Scientist: What surface does this nanobody cover on its target, a bacterial YciI-related domain-containing protein?

Target: MKYLCQVWFDGAMLEAMTQEEKAELDANSLNYDKDLVDSGHMIVAQALQPPKSAVTVRVRSGELSVTDGPFAETKEALGGFILIKAKDLNEAIRVAAGIPLAKLGAIEVRPVHEFGAK

Starting nanobody: QVQLQESGGGLVQAGGSLRLSCTVSGRTFFNYDIGWFRQAAGKGREFVAAMGIFFGTTYHTDSVKGRFTISKDSAKNTMYLQMNSLKPEDTAVYYCAHVFGASAKLKEFDVDNWGQGTQVTVSS

Colleague: It covers a helical face and a neighboring strand. The structures and binding effects, however plausible, are computed rather than measured. Numbering is sequential along each chain, not by an antibody scheme.

Scientist: Each round edits the best design so far, the parent sequence. What does G101R in CDR3 do?

Colleague: Computed binding goes down. Binder Gly101 only grazes target Leu30. Arginine may be hard to accommodate there, but the variant has no reliable pose to confirm that.

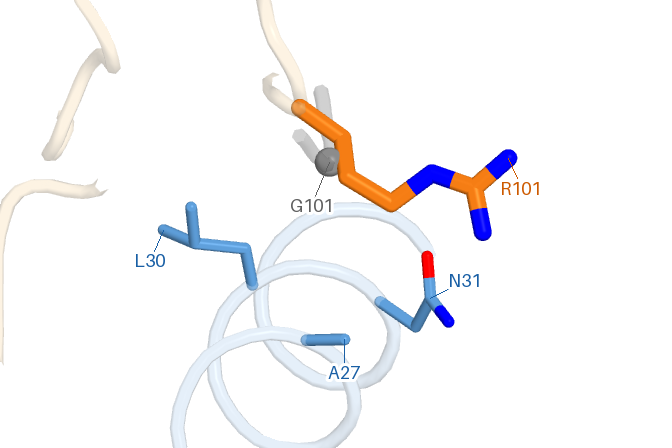
G101R near target Ala27, Leu30 and Asn31, with the old residue gray, the new orange and the target's blue. Dashes in these pictures mark polar contacts in a single prediction; some don't hold up in repeat predictions, and the text doesn't count them.

Scientist: And G52D+G101V?

Colleague: It is predicted to bind far more weakly, with no dependable pose. Binder Gly52 in CDR2 brushes target Asp26, so charge repulsion is plausible, though either edit could be responsible.

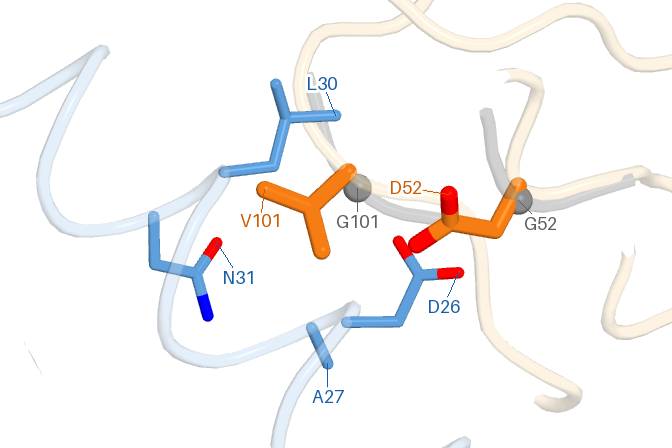
G52D+G101V laid onto the parent's pose, near target Asp26 and Leu30.

Scientist: What about F55G in CDR2?

Colleague: Computed binding drops sharply. Binder Phe55 rests against target Leu14, Lys22, Leu25 and Asp26. The variant cannot be placed confidently, probably because glycine leaves that partly hydrophobic patch uncovered.

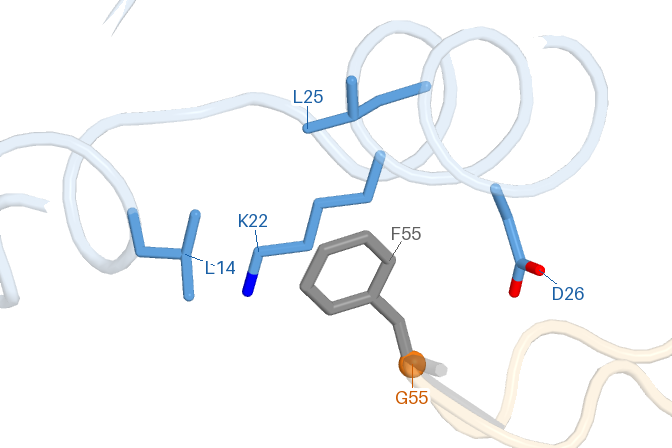
F55G laid onto the parent's pose, near target Leu14, Lys22, Leu25 and Asp26.

Scientist: N31K, in CDR1?

Colleague: Computed binding goes far down. Binder Asn31 hydrogen-bonds to target Asp33 and the backbones of Ala45 and Ala47. Lysine's placement is uncertain, but it likely cannot reproduce the short amide's geometry.

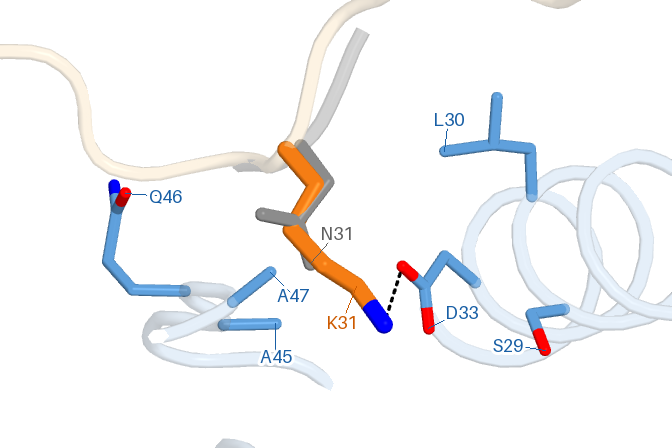
N31K near target Asp33, Ala45, Gln46 and Ala47.

Scientist: How does F29K+N31F fare?

Colleague: Much weaker binding is predicted, without a trustworthy pose. The binder gives up both the Phe29 ring against target Val44 and its Asn31 amide, so the effects cannot be separated.

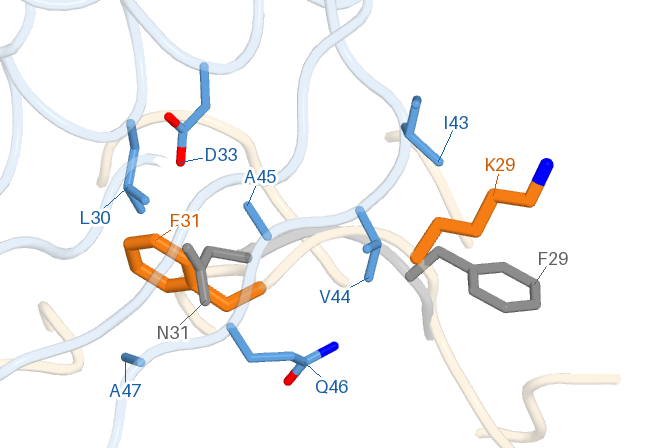
F29K+N31F near target Asp33, Val44 and Ala45.

Scientist: And G52Y+Y59Q?

Colleague: It is predicted to bind more weakly. The new tyrosine might crowd target Asp26, or losing binder Tyr59 might uncover target Ala23. The pose is too uncertain to say.

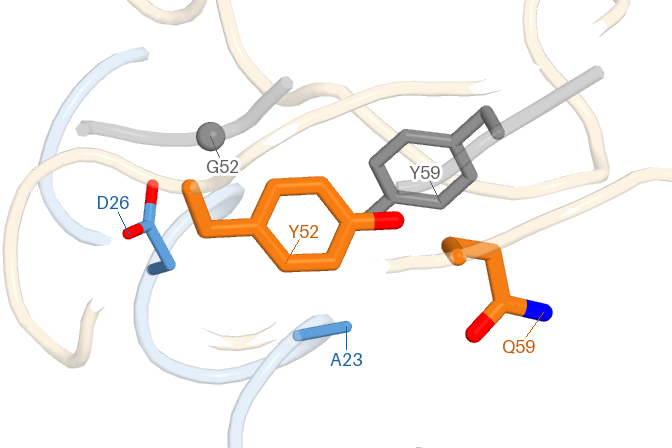
G52Y+Y59Q near target Ala23 and Asp26.

Scientist: What does F100V in CDR3 do?

Colleague: Computed binding goes up, making this the parent sequence. Valine keeps the contact with target Lys34. Binder Ala102 gains a backbone hydrogen bond to target Asn31, while binder Phe55 leaves target Lys22. The smaller side chain may let CDR3 settle better.

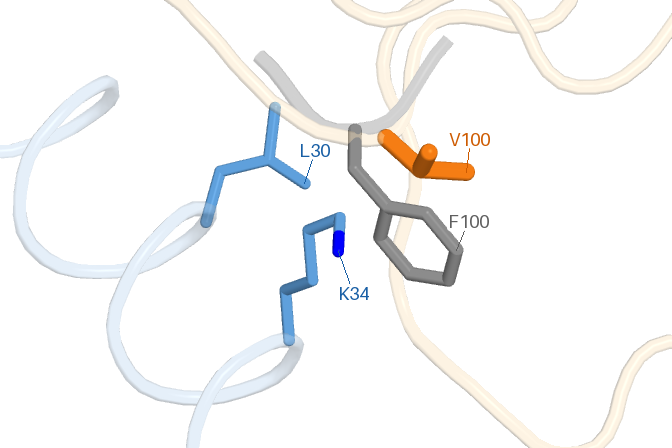
F100V near target Leu30 and Lys34.

Scientist: What about T57F+G101I?

Colleague: Computed binding falls. Binder Thr57 touches target Lys22 and Ala23 and hydrogen-bonds to Asp26; phenylalanine instead lies against Leu14, Lys22, Leu25 and Asp26. Binder Ile101 reaches target Ala23, and binder Asn31 loses its bonds to target Asp33 and Ala47, suggesting the whole nanobody shifts.

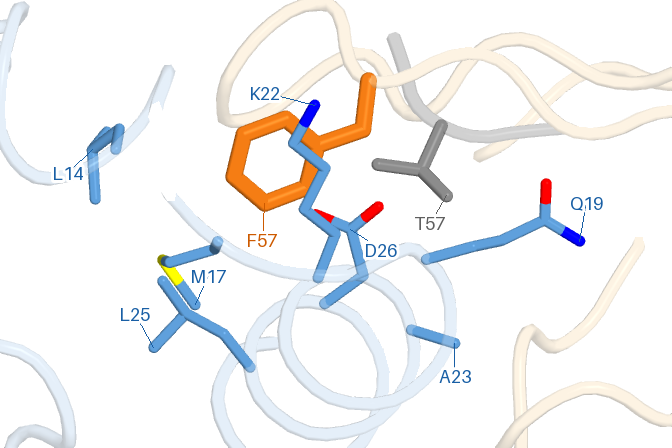
T57F near target Leu14, Lys22, Leu25 and Asp26.

Scientist: L106R, in CDR3?

Colleague: It is predicted to bind more tightly and is carried forward. Leucine skims target Ala23 and Ala27, and arginine makes no lasting contact, so contacts don't explain the gain. Attraction to the helix's acidic residues is one possibility.

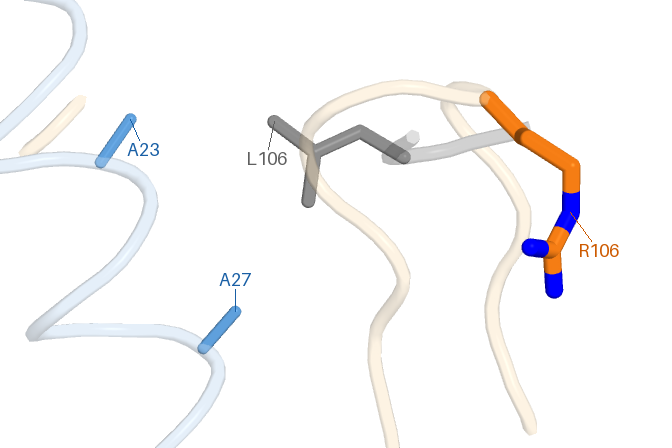
L106R near target Ala23 and Ala27.

Scientist: And G101I alone?

Colleague: Computed binding is about level, so the parent sequence stays. Glycine grazes target Leu30 and Asn31, whereas isoleucine meets Lys34, and binder Thr57 adds a backbone hydrogen bond to target Asp26. Added contacts need not bring a net benefit.

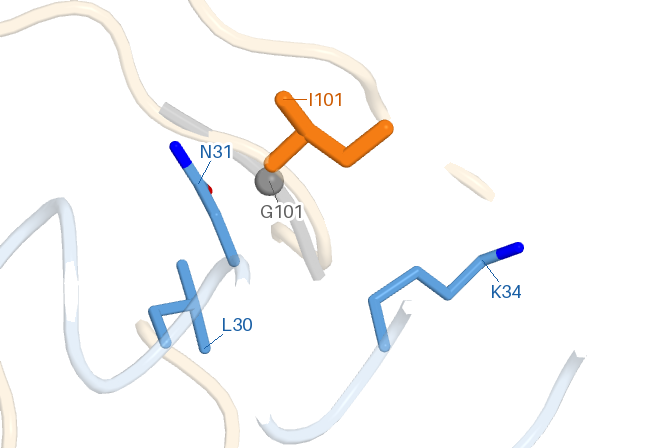
G101I near target Leu30, Asn31 and Lys34.

Scientist: How about F30Y in CDR1?

Colleague: Predicted binding hardly changes, and the edit is not kept. Either ring sits against target Val37 and Met42, so the hydroxyl appears to add little.

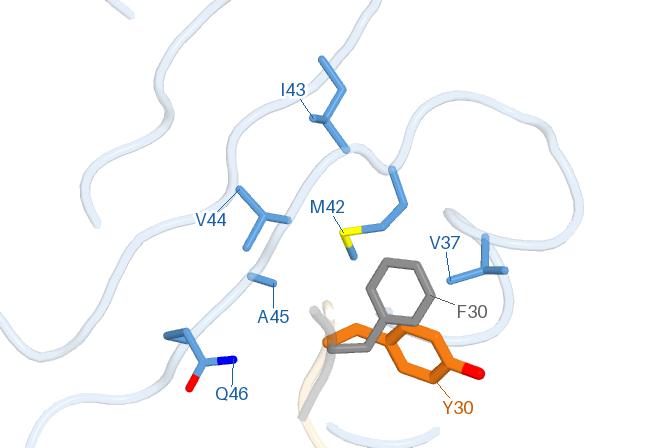
F30Y near target Val37 and Met42.

Scientist: And F30Y+T57F?

Colleague: Computed binding rises, and both edits join the parent sequence. Binder Tyr30 keeps the same partners, while Phe57 leans on target Lys22, which threonine only brushes in the preceding parent. Binder Phe55 trades target Asp26 for Phe9, a better match for a hydrophobic ring, and binder Arg106 forms a salt bridge with that aspartate. Since F30Y alone is neutral, T57F seems to matter here, by itself or through the pairing.

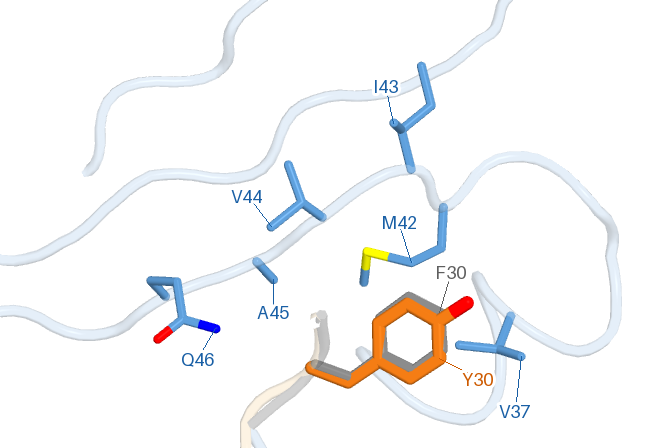
F30Y near target Val37, Met42 and Val44.

Scientist: What does F29K+V100F do?

Colleague: It is predicted to bind more weakly. Binder Lys29 keeps the backbone bond to target Ala45 but loses Val44, while binder Phe100 presses on target Leu30 and Lys34, which valine now only skims. Despite some gains elsewhere, binder Asn31 loses target Asp33, and binder Phe55 loses target Phe9 and Leu101. Either edit could cause this.

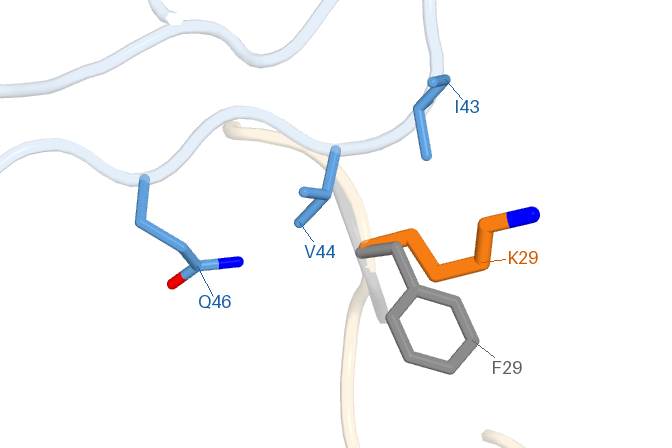
F29K near target Ile43, Val44 and Gln46.

Scientist: V100F+F109K?

Colleague: Computed binding goes down steeply. Binder Phe100 reaches target Asp33, Lys34 and Val37, and binder position 109 has no stable target contact before or after. The contacts leave the drop unexplained; perhaps Phe109 supports the shape of CDR3.

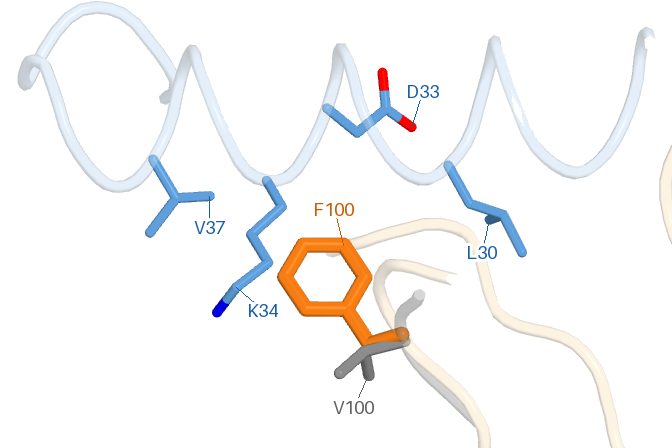
V100F near target Asp33, Lys34 and Val37.

Scientist: And I53T+G101I?

Colleague: Far weaker binding is predicted. Replacing glancing contacts, binder Thr53 and Ile101 make backbone hydrogen bonds to target Asp26 and Asn31 respectively, and Ile101 touches target Ala27. But binder Phe55 moves from target Phe9 and Leu101 to Asp26, which binder Tyr59 leaves. Lost hydrophobic burial may outweigh the new bonds.

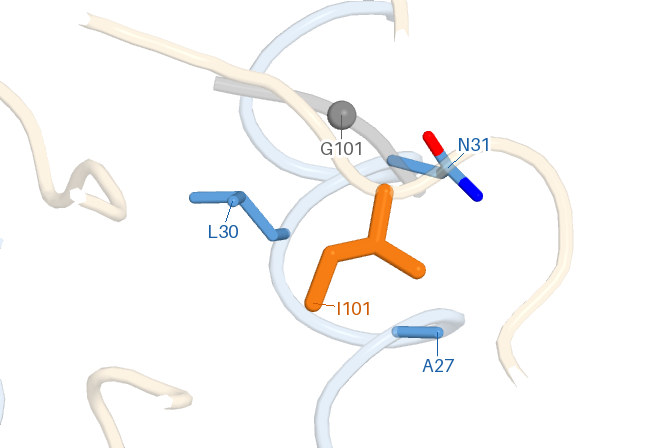
G101I near target Ala27, Leu30 and Asn31.

Scientist: Which design comes out best?

Colleague: The one carrying F30Y+T57F+F100V+L106R, predicted to bind far more tightly than the start, with a confidently modelled interface: QVQLQESGGGLVQAGGSLRLSCTVSGRTFYNYDIGWFRQAAGKGREFVAAMGIFFGFTYHTDSVKGRFTISKDSAKNTMYLQMNSLKPEDTAVYYCAHVVGASAKRKEFDVDNWGQGTQVTVSS

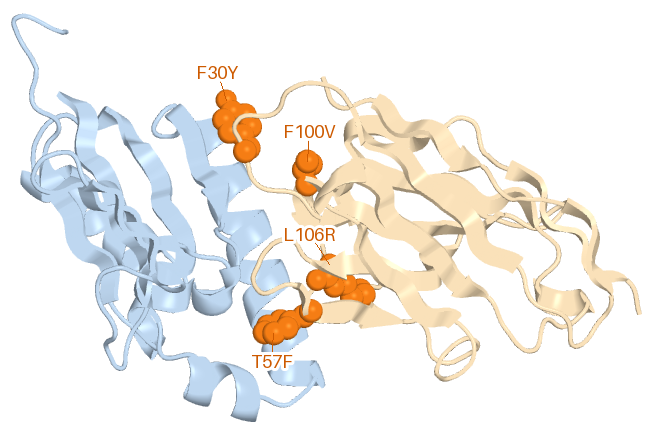
The final complex, target pale blue and binder pale orange, with side chains that differ from the start as orange spheres.

Scientist: So what does this target want from a binder?

Colleague: The predictions favor aromatic rings around a precise polar anchor. In CDR1, Phe29 covers target Val44, phenylalanine or tyrosine at 30 covers target Val37 and Met42, and the Asn31 amide links the target's helix and strand. In CDR2, Phe54, Phe57 and Tyr59 line the helix, while Phe55 reaches target Phe9, Leu14, Leu25 and Leu101. In CDR3, they favor valine over phenylalanine at 100, and arginine at 106 near target Asp26.

They argue against stripping the binder's ring at 55, or placing lysine at 31 or arginine at 101. Replacing binder Phe29, Gly52, Ile53, Tyr59 or Phe109 also looks risky, though that evidence comes only from paired edits.